Student: The target is 3-isopropylmalate dehydratase small subunit 2 from Methanopyrus kandleri: MRWSGRAHVFGDDVDTDQIIPGRCLRRVSYDELGRYAMTGADPEFPEKVREGDVIVAGKNFGCGSSREQAVMALQQAGVACVVARSFARIFYRNAINRGLPTVEAEEDPTEVVEDGNRVTVDLDELVLRAGSEEVPLREPPEFALQAWREGGLLELVKKNPDKPPWRD

The starting minibinder is: GLFGFSKKFLKLLAKFGFEPVAVELKKAGFSDEEILEIFKWYLKNLEPKIYKKVKNASAEEMVKFFEGNPEIKEFIDDDDFDLDDFDDD

This is the structural model for those sequences.
Amino acid sequence: MRWSGRAHVFGDDVDTDQIIPGRCLRRVSYDELGRYAMTGADPEFPEKVREGDVIVAGKNFGCGSSREQAVMALQQAGVACVVARSFARIFYRNAINRGLPTVEAEEDPTEVVEDGNRVTVDLDELVLRAGSEEVPLREPPEFALQAWREGGLLELVKKNPDKPPWRD
Amino acid sequence: GLFGFSKKFLKLLAKFGFEPVAVELKKAGFSDEEILEIFKWYLKNLEPKIYKKVKNASAEEMVKFFEGNPEIKEFIDDDDFDLDDFDDD
């Protein structure tokens, strides 16, 4: 798996209110969440982001309350992948469930990648590239790779009806 | 309801982010027993220390396990994990 796009750089502890403001959840239909993606951190993000772009962040991306709508908002905005130093557990699981790639960097990628850089995320070589700079990526679990390839956990489960892996 | 599972077990699924997936699996014709096995497989891959403790548990036994083990909260990344919130206050 490989993605190339413009990097949108954020810091540590980007929480679910920053990813999708809580007040939007009461007033916005599920198919419009992308218009409000990241607006708790950058009000201009929905206008700047393009299909295939990458979020680059520090530690604990997606912390705070459990909200699958945070993942939905990023997907609808066209975010192809999030590369962070680490992820909050519930956000990481929600991203697997919905098929949004969430890749851990071995070191803080925000110390290397500048906002607006064009980047490549390469899971075969396990690197994030920004020009001549490279950030090593932690190898994702095989389960995550399978779910991301299928576009989510539901799609992965449906693909194996005759010999389900959950019975082995 | 859609499931034969208790409200406590459904909240448990939600705390692991699995409840929306479980709903879609039920709509797709999976039985409650199958959905429990898929949840265990999910735990096996994402929370193997928890899986080892609950791999042979029923849904009800799993709820009792989590109510008796407060250290599980650190695997859920939730500010307030209390299954008793489904009980009458």

What is the site like?

Tutor: The target offers a hydrophobic patch, including Phe143, Leu153, Leu154, Val157 and Trp166, beside a polar region containing Arg89, Arg93 and Asn97. All structures and outcomes here are computed predictions rather than measurements.

Student: Estimate whether Tyr42Phe + Phe75Tyr improves, impairs or maintains binding.

Tutor: It likely impairs binding, so the starting design stays. Without its hydroxyl, binder residue 42 loses a hydrogen bond to target Asn97, and it also leaves Phe143. Binder Tyr75 trades packing on target Arg89 for a backbone hydrogen bond. Neither replacement can be blamed alone.

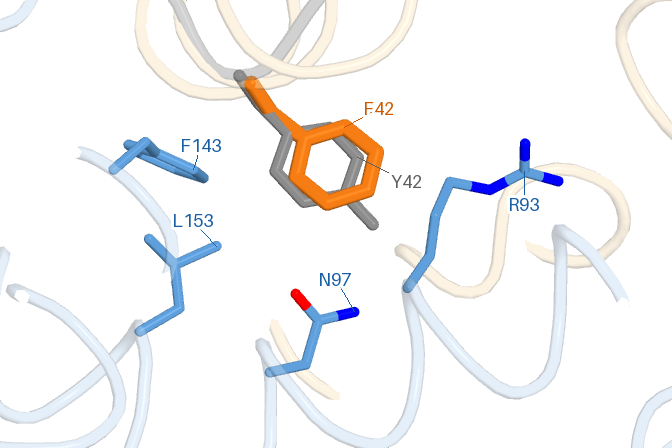
Tyr42Phe, with the old side chain gray, the new one orange, and target Arg93, Asn97, Phe143 and Leu153 blue. Each close-up shows one of several predicted models, with close polar atoms joined by dashes; the text follows the consensus of the predictions, so the two can differ.

Student: True or false: Phe16Gln + Asn45Gln would cost some binding.

Tutor: True, predicted binding falls sharply. Binder Gln16, in helix 1, hydrogen-bonds to target Arg93 in place of a backbone bond, while binder Gln45 still meets target Phe143. The binder shifts and its Tyr42 loses packing against both target residues, which may explain the drop.

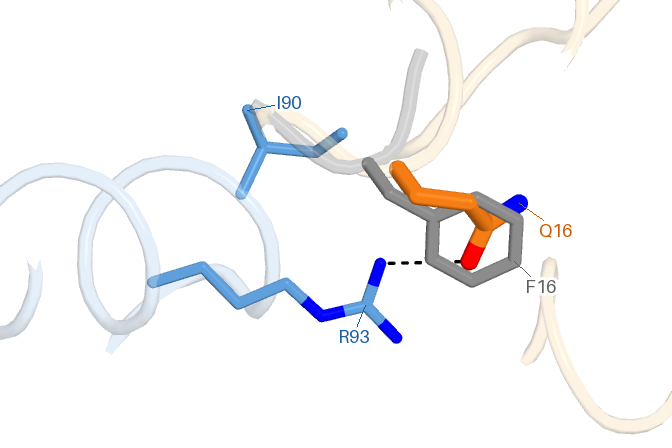
Phe16Gln beside target Ile90 and Arg93.

Student: I only have budget for improvements. Does Phe16Lys + Leu25Ser + Ile38Leu + Phe75Gln qualify?

Tutor: It doesn't; predicted binding goes down. Binder Lys16 puts positive charge near target Arg93, and the small, polar Ser25 gives up packing against target Leu154 and Val157. Binder Leu38 exchanges target Val157 for Pro165, binder Gln75 disengages, and the pose moves. Repulsion and lost hydrophobic contact are both plausible causes.

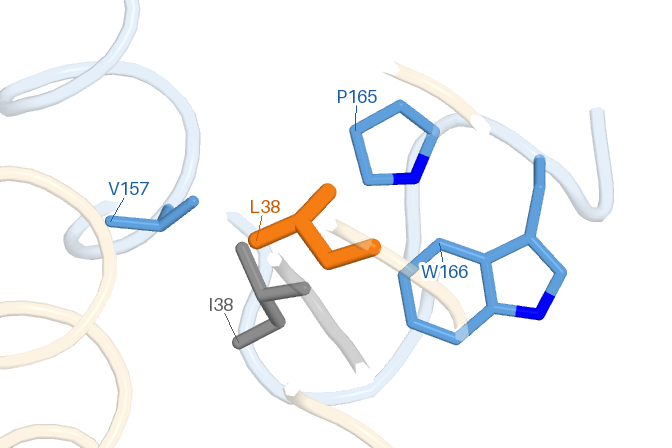
Ile38Leu with target Val157, Pro165 and Trp166.

Student: Tell me what Phe16Tyr + Trp41Phe does to affinity.

Tutor: It greatly lowers predicted affinity. In binder helix 3, the smaller Phe41 keeps target Phe143, Pro165 and Trp166 but misses Leu153 and Leu156. Binder Tyr16 rests against target Arg93 without the former backbone hydrogen bond, and the pose changes. Either replacement could be responsible.

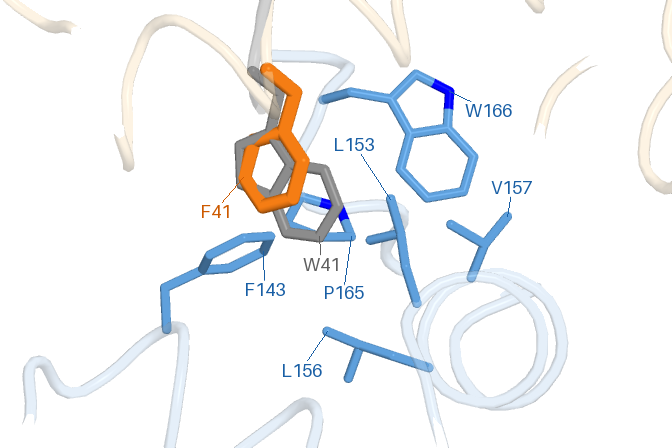
Trp41Phe among target Phe143, Leu153, Leu156, Pro165 and Trp166.

Student: How would you characterise the impact of Phe18Met + Ala28Ser on the bound state?

Tutor: The modelled bound state is stabilised, making this the best design so far. Binder Ser28 hydrogen-bonds to target Lys158, which alanine only grazes. In a binder loop, Met18 keeps the contact with target Leu153, while neighbouring Phe16 gains packing against target Arg93. The new bond or methionine's flexibility may help.

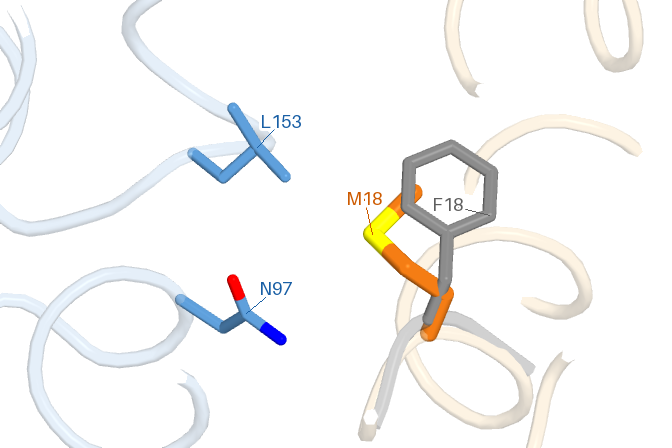
Phe18Met near target Asn97 and Leu153.

Student: Building on that, estimate the effect of Gly17Pro + Glu24Gly.

Tutor: It likely improves binding slightly, and both replacements carry forward. Binder Pro17 keeps the backbone hydrogen bond to target Asn97 and adds packing against Ile90, Arg93 and Asn94. Proline may also stiffen the loop. Those gains perhaps outweigh binder Gly24 nearly losing touch with target Leu154.

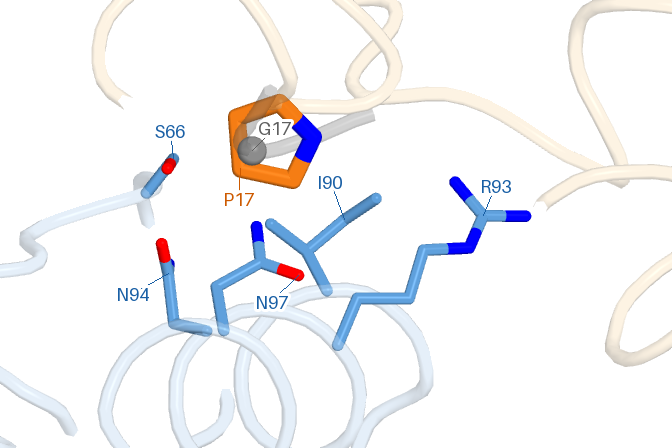
Gly17Pro with target Ile90, Arg93, Asn94 and Asn97.

Student: True or false: Tyr42Phe + Asp77Ser would cost some binding.

Tutor: False; predicted binding is about the same, and the best design so far stands. Binder Phe42 again lacks the hydrogen bond to target Asn97, but this time holds on to Phe143. Binder Ser77 settles against target Ile90. Either the hydroxyl matters little here or other contacts compensate.

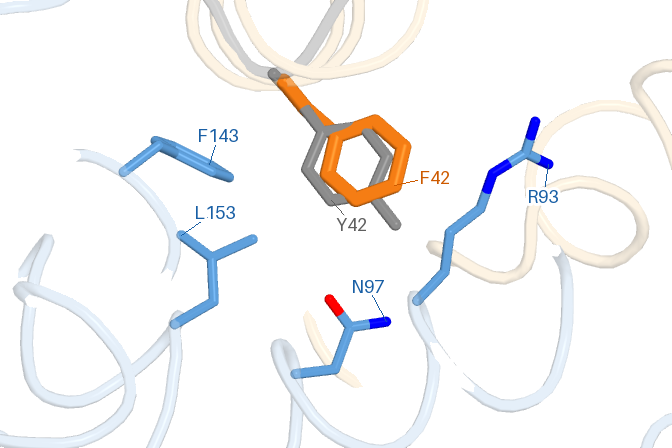
Tyr42Phe among target Arg93, Asn97, Phe143 and Leu153.

Student: Does Gly24Glu + Asp87Leu earn a place in my budget?

Tutor: It doesn't; computed binding is flat. Restoring binder Glu24 restores packing against target Leu154, so that contact seems to count for little. Binder position 87 has no lasting contact with either side chain.

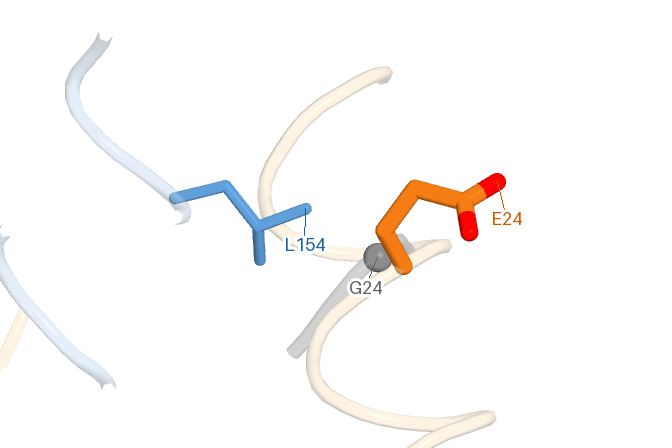
Gly24Glu beside target Leu154.

Student: Tell me what Ser28Asp + Phe75Tyr does to affinity.

Tutor: It leaves predicted affinity essentially unchanged, so neither is kept. Binder Asp28 forms a salt bridge with target Lys158, while binder Tyr75 swaps packing on target Arg89 for a backbone hydrogen bond. Binder Pro17 also loses target Ile90, so gains and losses may cancel.

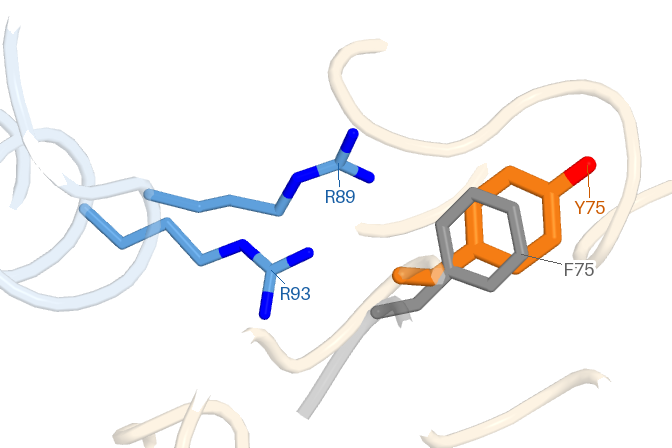
Phe75Tyr beside target Arg89 and Arg93.

Student: How does Glu33Asp + Ile72Leu + Phe75Tyr + Asp77Ser affect the bound state?

Tutor: It is predicted to be stabilised, and this becomes the best design so far. Binder positions 33 and 72 make no steady target contact, Tyr75 keeps phenylalanine's contacts with target Arg89 and Arg93, and binder Ser77 only brushes the surface. Binder Asp79 gains a hydrogen bond to the backbone of target Ser66, but the replaced residues' own contacts don't explain the improvement.

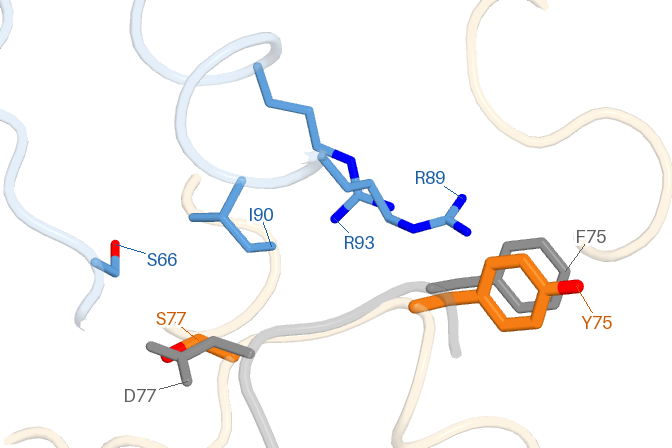
Phe75Tyr + Asp77Ser with target Ser66, Arg89, Ile90 and Arg93.

Student: From there, estimate whether Glu47Tyr + Tyr75Leu improves, impairs or maintains binding.

Tutor: It likely impairs binding. Binder Glu47, in a loop, forms salt bridges with target Arg89 and Arg93, which neutral tyrosine cannot do. Binder Leu75 hardly reaches the first arginine and drops the backbone bond to the second. Both replacements appear to loosen the hold on this positive patch.

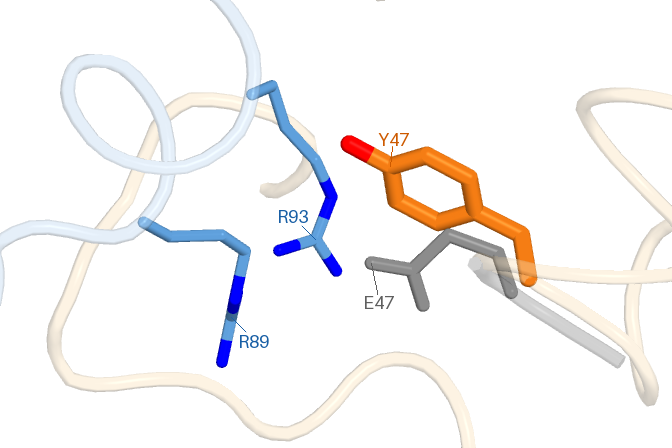
Glu47Tyr near target Arg89 and Arg93.

Student: True or false: Val21Ile + Trp41Phe would cost some binding.

Tutor: False; binding is expected to hold level, though neither is adopted. Binder Ile21 touches target Asn97 and Leu153 just as valine does. Binder Phe41 again loses target Leu153 and Leu156. This hints that Phe16Tyr drives the earlier large drop, although the backgrounds differ and isoleucine might compensate.

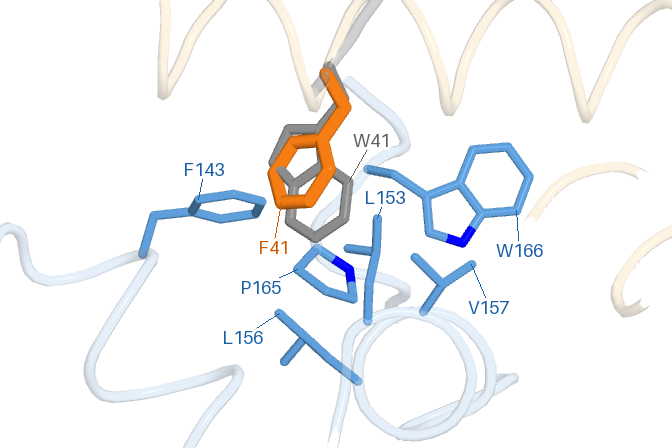
Trp41Phe with target Phe143, Leu153, Leu156, Pro165 and Trp166.

Student: Does Met18His + Ile38Leu qualify as an improvement?

Tutor: It doesn't; predicted binding goes down steeply. The binder's more polar His18 leaves target Leu153 for Glu68 and Arg93, and binder Pro17 comes off target Ile90 and Asn94. Binder Leu38 keeps target Trp166 but again loses Val157. Histidine's hydrogen bond to target Glu68 seems poor compensation for the lost packing.

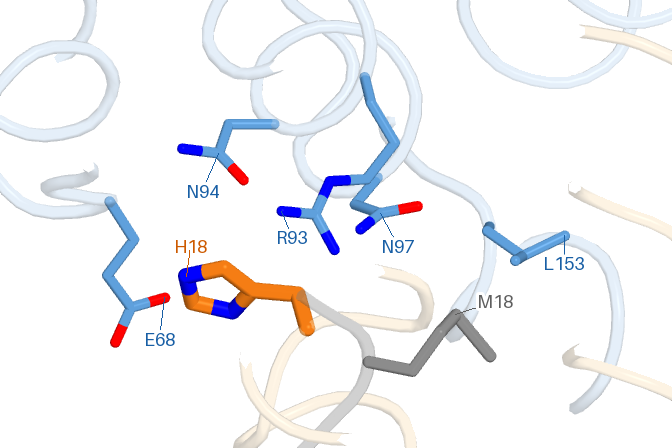
Met18His among target Glu68, Arg93, Asn94, Asn97 and Leu153.

Student: Tell me what Ser28Gln + Glu47Gln does to affinity.

Tutor: It lowers computed affinity. Binder Gln28 lies more fully against target Lys158, but binder Gln47 forfeits the salt bridges to target Arg89 and Arg93. Glutamine is about glutamate's size, so together with the tyrosine result, this suggests that charge matters at position 47.

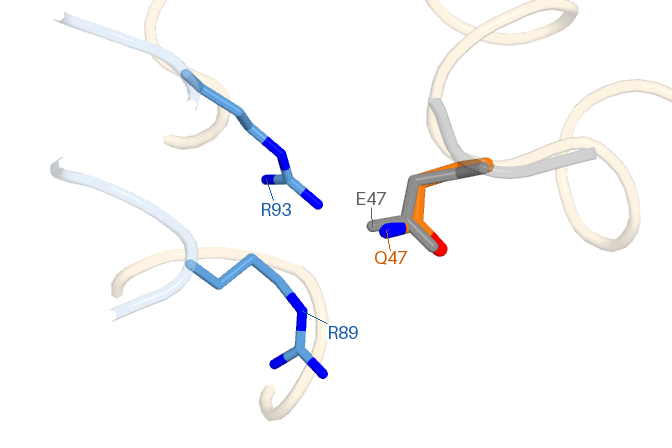
Glu47Gln beside target Arg89 and Arg93.

Student: How would you characterise the bound state with Lys15Asp + Phe16Asp + Met18Val + Glu37Leu?

Tutor: It is strongly destabilised in the prediction. Binder Asp15 gains a salt bridge to target Arg93, and binder Leu37 packs against target Trp166. However, binder Asp16 moves from target Arg93 to the like-charged Glu68, and binder Val18 abandons target Leu153 for Tyr30. With the pose displaced, binder Pro17 loses its backbone bond to target Asn97. Disrupting this stretch probably outweighs the gains.

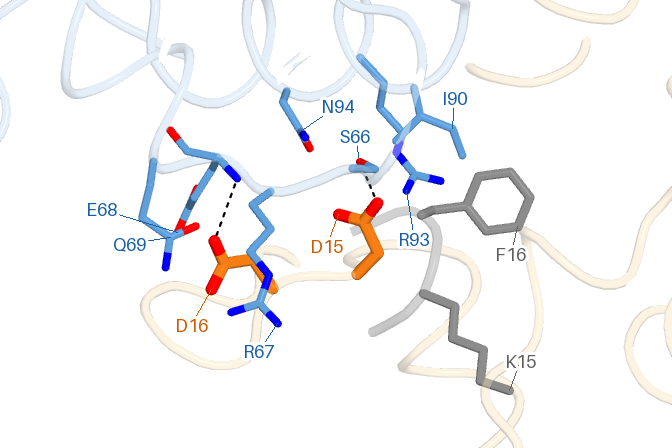
Lys15Asp + Phe16Asp near target Ser66, Glu68 and Arg93, with the old binder laid onto the new pose.

Student: Which design is best overall?

Tutor: The one carrying Gly17Pro + Phe18Met + Glu24Gly + Ala28Ser + Glu33Asp + Ile72Leu + Phe75Tyr + Asp77Ser. It is predicted to bind far better than the start, with a confidently modelled interface.

Its sequence is: GLFGFSKKFLKLLAKFPMEPVAVGLKKSGFSDDEILEIFKWYLKNLEPKIYKKVKNASAEEMVKFFEGNPELKEYISDDDFDLDDFDDD

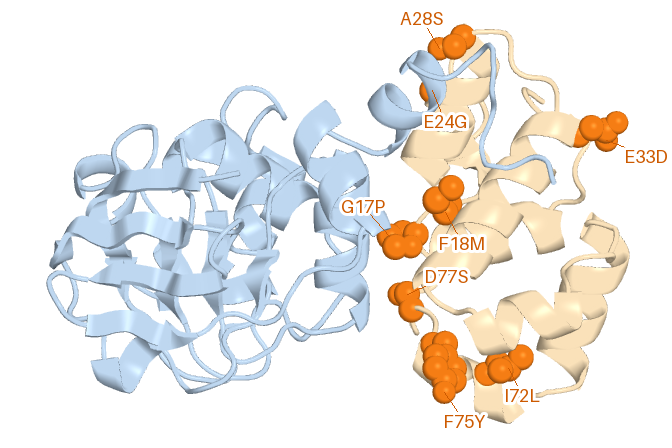
The final complex, with the target pale blue, the binder pale orange, and side chains that differ from the start as orange spheres.

Student: What does this target want from a binder?

Tutor: The replacements come in groups, so individual roles are inferred. The predictions favor covering the target's hydrophobic patch with nonpolar and aromatic side chains, here binder Val21, Leu25, Phe30, Ile38, Trp41 and Tyr42. Phenylalanine can serve at 41 or 42 in some combinations.

They also favor binder Phe16 against target Arg93, a proline at 17 packing on target Ile90 and Asn94, and a methionine at 18 reaching target Leu153. Target Arg89 and Arg93 appear to want a negative charge at binder position 47 and an aromatic ring at 75.

The predictions argue against neutralising binder Glu47, putting histidine or valine at 18 or leucine at 38, and especially replacing Phe16: every design that changes it shifts the pose and is expected to bind less well.